The target is a phage tail protein from Oligella.

Target sequence: MKSLNHSKGVITIIRHTPSGDIIDVTQNMEVRTGAEHRAKVFNGEANQTITHIELGSGVNEVDFENTNLTSPLSDAKADVQVSRNGHVLTYTAEFPAGKATGAITELGLFAGEVLCNRATRPVINKLENESITVIWSTESVPAGQYSSI

Starting minibinder sequence: MKKPAIIEVERNGKTYKFPIEISIEGDELVARTISPYNKLFAKLRVTMRLPRGEVSEDDLEEMMEEIVKFAKDAIKAYLFAVFGDDEEN

Computed backbone of the complex, before any changes:
Amino acid sequence: MKSLNHSKGVITIIRHTPSGDIIDVTQNMEVRTGAEHRAKVFNGEANQTITHIELGSGVNEVDFENTNLTSPLSDAKADVQVSRNGHVLTYTAEFPAGKATGAITELGLFAGEVLCNRATRPVINKLENESITVIWSTESVPAGQYSSI
Amino acid sequence: MKKPAIIEVERNGKTYKFPIEISIEGDELVARTISPYNKLFAKLRVTMRLPRGEVSEDDLEEMMEEIVKFAKDAIKAYLFAVFGDDEEN
């Protein structure tokens, strides 16, 4: 059975290692605080756009009611560069060598302090001498455009 | 269970084929590059978490189609990130 408008976002994680690049792909979920934030921005109650990606070591599955990463890693926030193609937004963040070293099992997409999307995945052990590029694609078709207020 | 597939990606008017293998590893469906030509620019690993409990054959087939799509999209994104867009625009 296929749910309507299930999962639209995908995260491509490129780990740059001394022996070559490793590409990992993970699905994600928009959480309630993200959906609410989108509605607030559309209604003029807020104006903060997506600012950064944060990495963590939490292992609990994504829940719509999540409001933050479960175990955020310190020194593991990276500002995003954003691009748009139609209704698709792509957020790219870099985590260079020496940053965010450790066991990465979750990712968060943030608008300031608001968690918008969260993903969990099998562990990626980022070593001190490795860097990671995260490419986070989302489909951005606000439902409010069809719901006249 | 291991199932081969071929990802086709077009770049500069040429079609490139990336053989992959799809398997179940623990509680995950995994697609990996097959490397008799281990001169591929990168190792690909796509993972999708299997639902808890029993997975119907219809659901597994849908996940197999999705993981192939994700693998293709990841290869395209990687090629763009490393080599840039070589189409018009």

All structures and all shifts in binding described here are computed predictions, untested by experiment.

## Variant 1: M48L

M48L leaves predicted affinity about the same, and the starting design remains the incumbent. On binder strand 4, Met48 only grazes target Gln27, whereas leucine rests against it. Binder Glu28 meanwhile loses its packing against target Pro122, so the two changes may cancel.

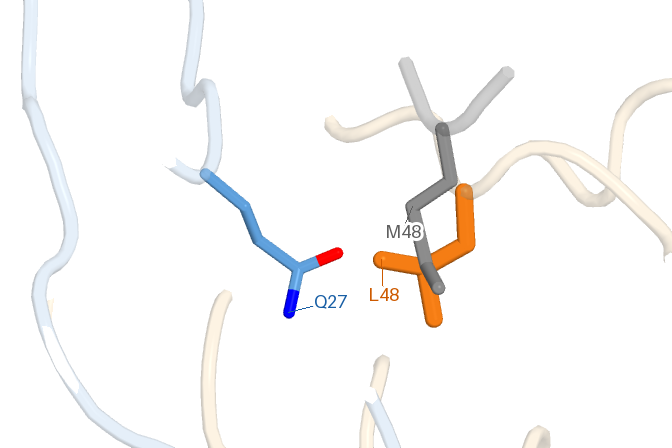
M48L beside target Gln27, with the old side chain in gray, the new one in orange and the target residue in blue. Each close-up shows one of several predicted models, with close polar atoms joined by dashes; the description keeps to bonds found in a majority of the models.

## Variant 2: E62D

E62D is predicted to make little difference to binding and is not kept. Glu62, on binder helix 1, lightly brushes target Lys2, and the shorter aspartate has no lasting contact. A hydrogen bond appears between binder Arg49 and target Thr120, without evident benefit.

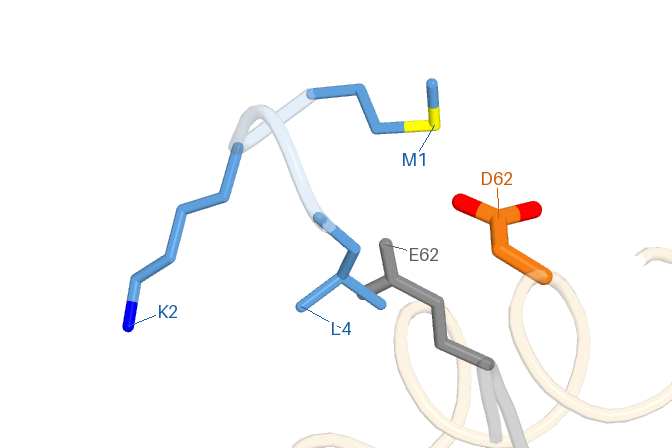
E62D with target Met1, Lys2 and Leu4.

## Variant 3: L44K

With L44K, predicted affinity falls, and the swap is dropped. Leu44, on binder strand 4, lies against target Ile23, but the lysine variant cannot be placed reliably on the target. A charged side chain is probably a poor partner for this nonpolar surface.

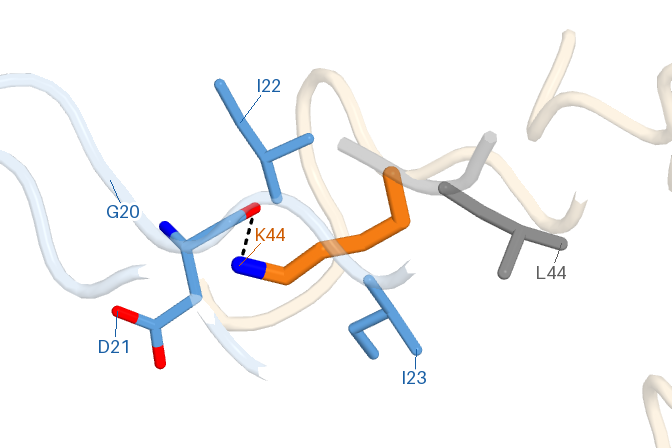
L44K with target Gly20, Asp21, Ile22 and Ile23.

## Variant 4: R52K

The R52K variant is expected to bind about as well as the incumbent, which stays. Arg52, in a binder loop, forms a salt bridge with target Glu61. Lysine keeps the positive charge but makes no persistent contact, so this particular bridge seems dispensable in the starting design.

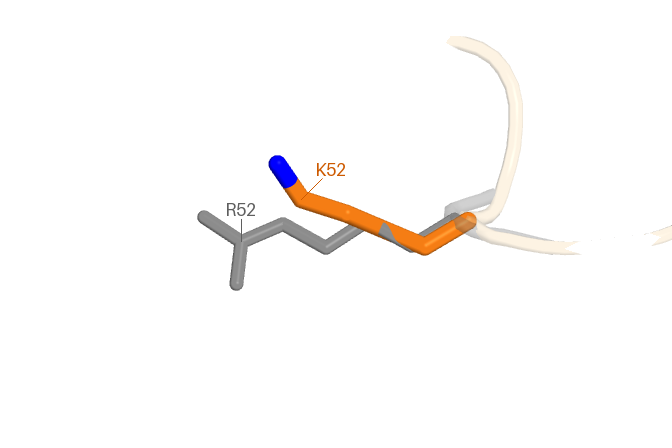
R52K, with the old binder superposed on the new pose and no target residue near enough to draw.

## Variant 5: K43P

K43P is predicted to strengthen binding greatly, and this variant becomes the incumbent. Lys43, in the loop just before binder strand 4, makes backbone hydrogen bonds with target Asp21 and Ile23. Proline, which has no amide hydrogen, keeps only the bond to Ile23. Elsewhere, binder Arg49 gains a salt bridge with target Glu61, while binder Glu28 loosens from target Pro122. Proline restricts the backbone and may hold the loop in a shape suited to strand pairing, though the new salt bridge could also contribute.

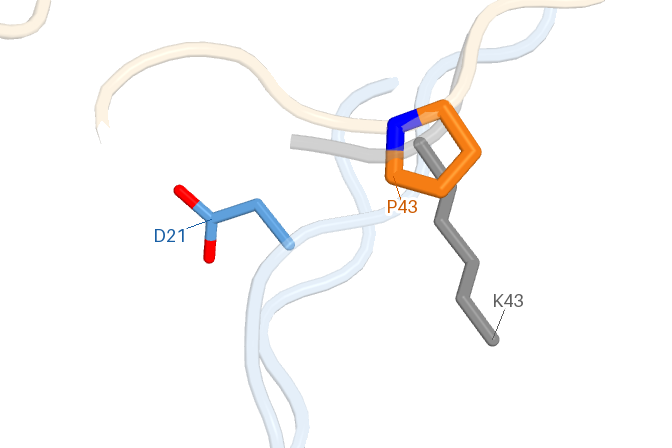
K43P beside target Asp21.

## Variant 6: E28Q+A77W

E28Q+A77W is expected to be a weaker binder, and neither swap is carried forward. Both firm up marginal contacts: Gln28 on binder strand 3 settles against target Pro122, and Trp77 on helix 1 against target Ile135. Binder Glu66 also gains a hydrogen bond to target Gln27. However, binder Arg49 loses its bridge to target Glu61, and binder Tyr78 its packing against target Asp21. The bulky tryptophan may displace the helix, but the effects of the two swaps cannot be separated.

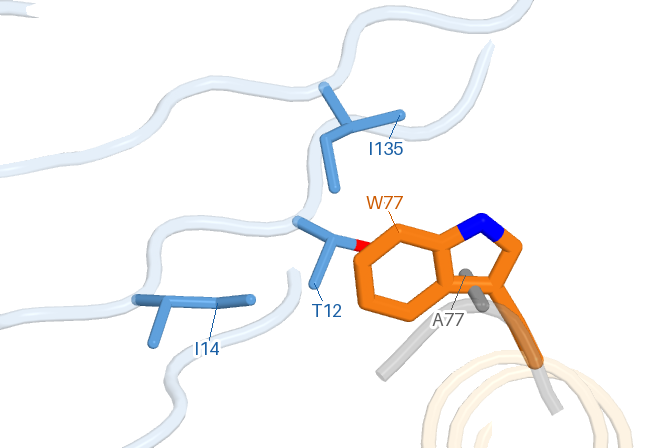
A77W with target Thr12, Ile14 and Ile135.

## Variant 7: R45E

Predicted affinity falls sharply with R45E, and the incumbent stands. Arg45, on binder strand 4, pairs through its backbone with target Ile23 and Val25 and forms a salt bridge with target Asp24, although it also lies near the positive target Arg121. The glutamate variant has no dependable modelled placement. Turning attraction to Asp24 into repulsion probably outweighs any relief near Arg121.

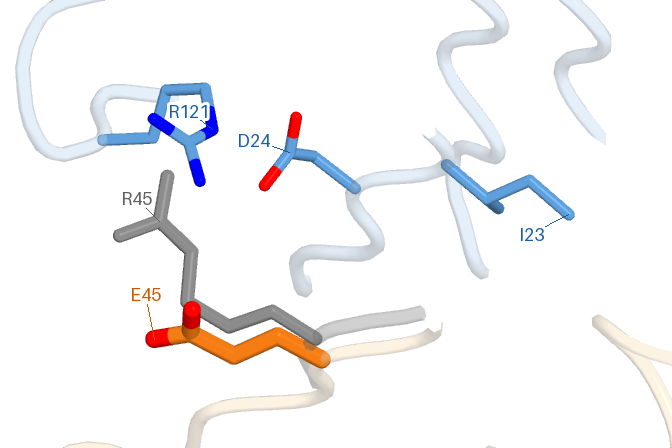
R45E with target Ile23, Asp24 and Arg121.

## Variant 8: R49E

R49E is predicted to weaken binding greatly and is discarded. Arg49, further along binder strand 4, bridges to target Glu61, and with glutamate there the arrangement of the complex becomes uncertain. The likely cause is that two acids now face each other.

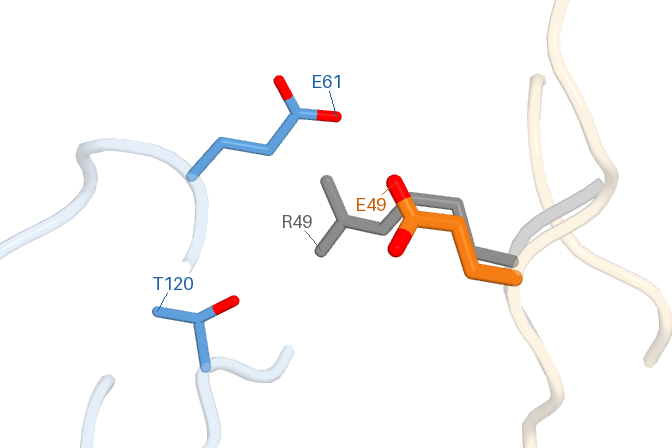
R49E with target Glu61 and Thr120.

## Variant 9: R49Y

R49Y is also expected to give a much weaker binder, so arginine stays. The salt bridge to target Glu61 disappears, and tyrosine only skims target Thr120, Arg121 and Pro122. Because a neutral residue also fares badly, losing the arginine appears costly even without added repulsion.

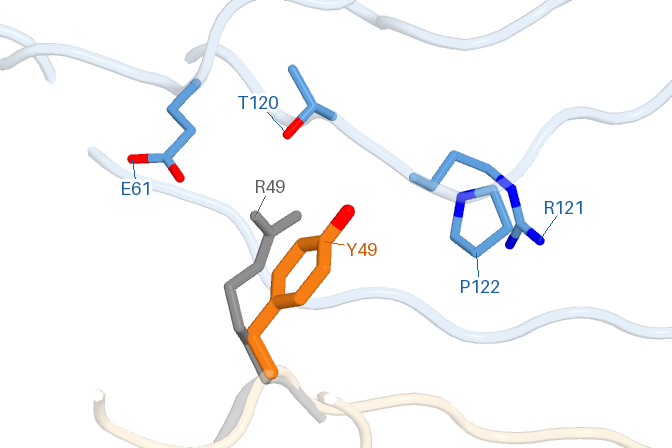
R49Y with target Glu61, Thr120, Arg121 and Pro122.

## Variant 10: A74G

With A74G, predicted affinity rises, making this variant the incumbent. On binder helix 1, alanine and glycine alike make only glancing contact with target Thr12 and Val25. The gains lie elsewhere: binder Glu28 and Thr47 now rest against target Pro122, and binder Leu44 reaches target Val25. Glycine usually destabilizes a helix, but removing the methyl group may let the two surfaces settle closer.

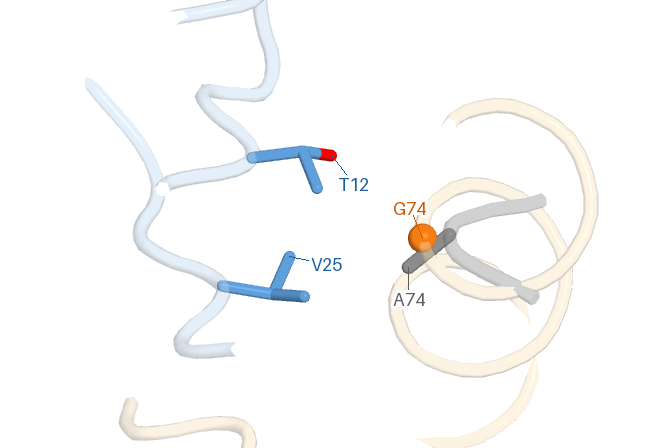
A74G with target Thr12 and Val25.

## Variant 11: E28I

Predicted affinity holds level with E28I, which is not adopted. On binder strand 3, isoleucine sits against target Pro122 as glutamate does, while binder Arg49 loses a hydrogen bond to target Thr120. The contact with proline does not seem to require a charge.

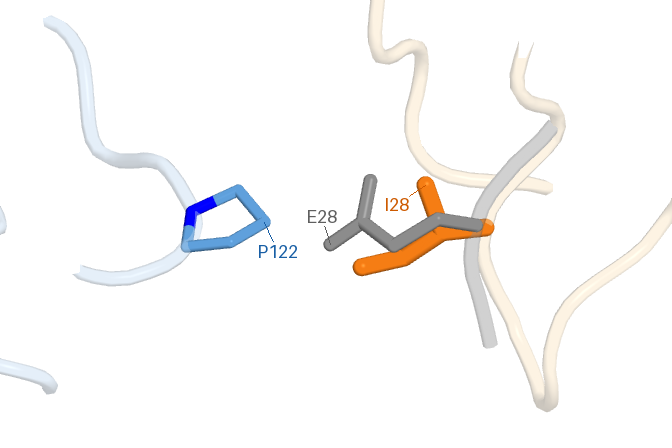
E28I beside target Pro122.

## Variant 12: R45E

R45E, now in the design carrying Gly74, is again predicted to weaken binding greatly and is rejected. This time the complex can be modelled, and binder Glu45 retains the backbone hydrogen bonds to target Ile23 and Val25. The salt bridge with target Asp24 gives way to neighboring negative charges, and binder Arg52 loses its bridge to target Glu61. Since the strand pairing survives, side-chain charge is the likely explanation.

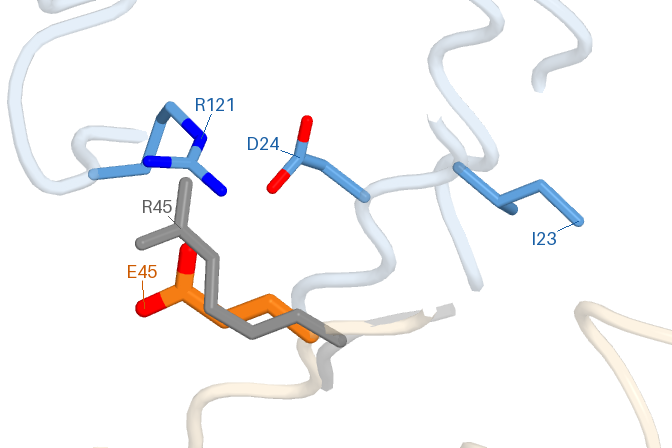
R45E among target Ile23, Asp24 and Arg121.

## Variant 13: V46W

The V46W variant is expected to be a far weaker binder and is set aside. Val46, on binder strand 4, nestles against target Val25, whereas tryptophan yields no convincing bound arrangement. Its large ring system probably cannot fit where the two strands meet.

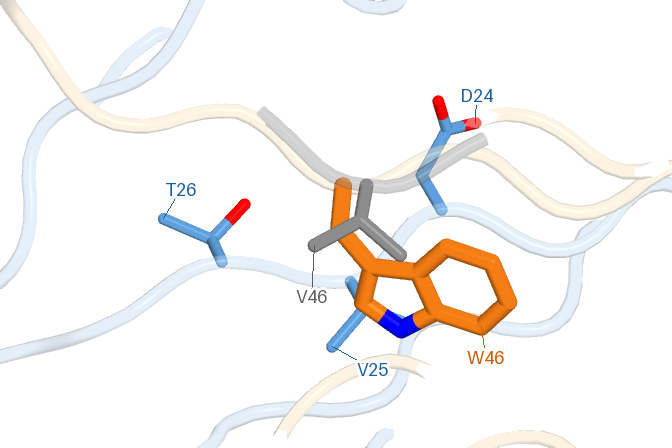
V46W superposed on the earlier design's pose, with target Asp24, Val25 and Thr26.

## Variant 14: R49N+E66F

With R49N+E66F, predicted affinity falls steeply, and both swaps are dropped. Binder Arg49 lies along target Glu61, forms a salt bridge with it and hydrogen-bonds to target Thr120, and asparagine keeps none of this. On binder helix 1, Glu66 brushes target Ser7, while phenylalanine finds no stable partner. The earlier swaps at position 49 point to the lost arginine, although a cost from Phe66 cannot be excluded.

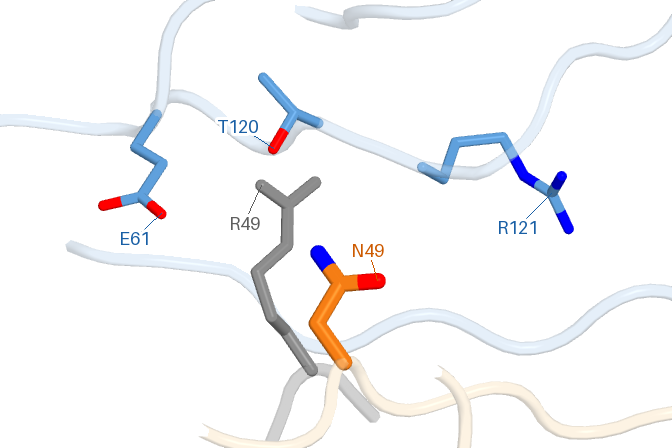
R49N with target Glu61, Thr120 and Arg121.

## Variant 15: R52N

R52N is predicted to weaken binding, leaving the incumbent in place. The binder loop loses its salt bridge with target Glu61, binder Phe41 comes away from target Ile23, and binder Arg49 loses its hydrogen bond to target Thr120. Lysine at position 52 also lacks the bridge yet is tolerated, so positive charge nearby may matter more than the bridge itself. The two swaps are made in different incumbents, which limits the comparison.

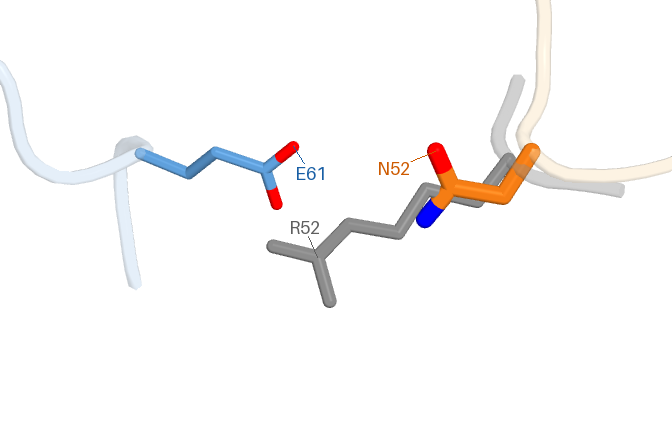
R52N beside target Glu61.

## Variant 16: E66W

E66W has no clear effect on predicted affinity and is not retained. Where binder Glu66 hardly reaches target Ser7, tryptophan leans against target Lys8. Binder Phe41 loses its packing against target Ile23, which may offset the added contact.

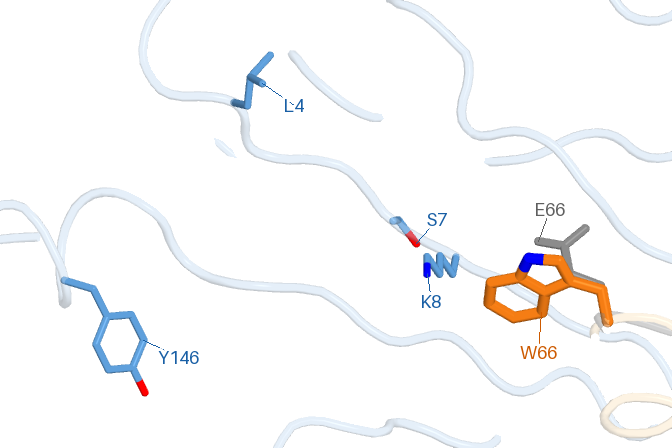
E66W with target Leu4, Ser7, Lys8 and Tyr146.

## Variant 17: F41L+F70M

F41L+F70M is expected to be a stronger binder and becomes the incumbent. In the binder loop, Leu41 contacts target Ile23 as phenylalanine does. On helix 1, Phe70 lies against target Val10 and Gln27, whereas Met70 runs along target Val25, Thr26 and Gln27. The hydrogen bond from binder Arg49 to target Thr120 is lost. Flexible methionine may follow the target strand better than a rigid ring, but neither swap is tested alone, so neither can take the credit.

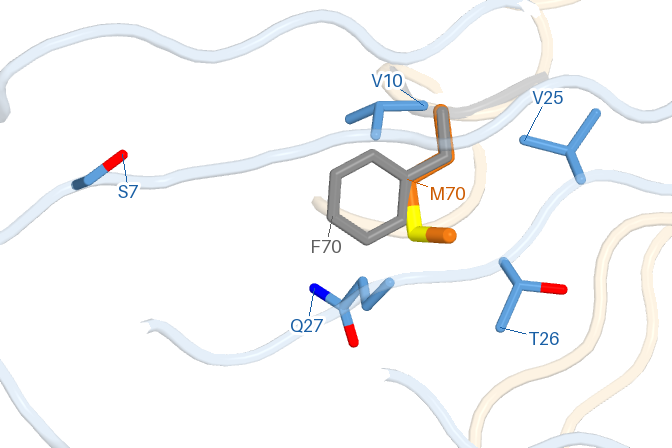
F70M with target Ser7, Val10, Val25, Thr26 and Gln27.

## Final design

The best design carries F41L+K43P+F70M+A74G. It is predicted to bind far more strongly than the starting design, and its interface is modelled with confidence.

Final sequence: MKKPAIIEVERNGKTYKFPIEISIEGDELVARTISPYNKLLAPLRVTMRLPRGEVSEDDLEEMMEEIVKMAKDGIKAYLFAVFGDDEEN

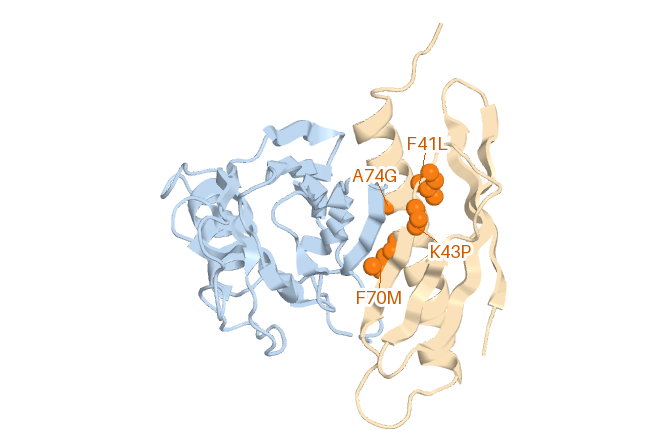
The final complex, with the target in pale blue, the binder in pale orange and the side chains that differ from the start as orange spheres.

## What the target wants from a binder

The predictions favor a binder that pairs with the target strand around Ile23 and Val25, here through the backbone of binder Pro43, Arg45 and Thr47, with proline preferred to lysine at position 43. Small to medium nonpolar side chains at binder positions 41, 42, 44 and 46 cover the same two target residues. From helix 1, Met70 lines target Val25 to Gln27, Ala77 meets target Thr12 and Ile135, and Tyr78 covers target Ile14 and Ile23 while hydrogen-bonding to target Asp21. Glycine is preferred to alanine at binder position 74.

The predictions also favor positive charge opposite the target's acids: binder Arg45 facing Asp24, Arg49 facing Glu61, and arginine or perhaps lysine at position 52. Binder positions 28, 48, 62 and 66 tolerate the single swaps tried but gain nothing from them. The changes to avoid are an acid at position 45, loss of arginine at 49, asparagine at 52, lysine at 44 and tryptophan at 46. Tryptophan at 77 is also suspect, though it appears only alongside another swap.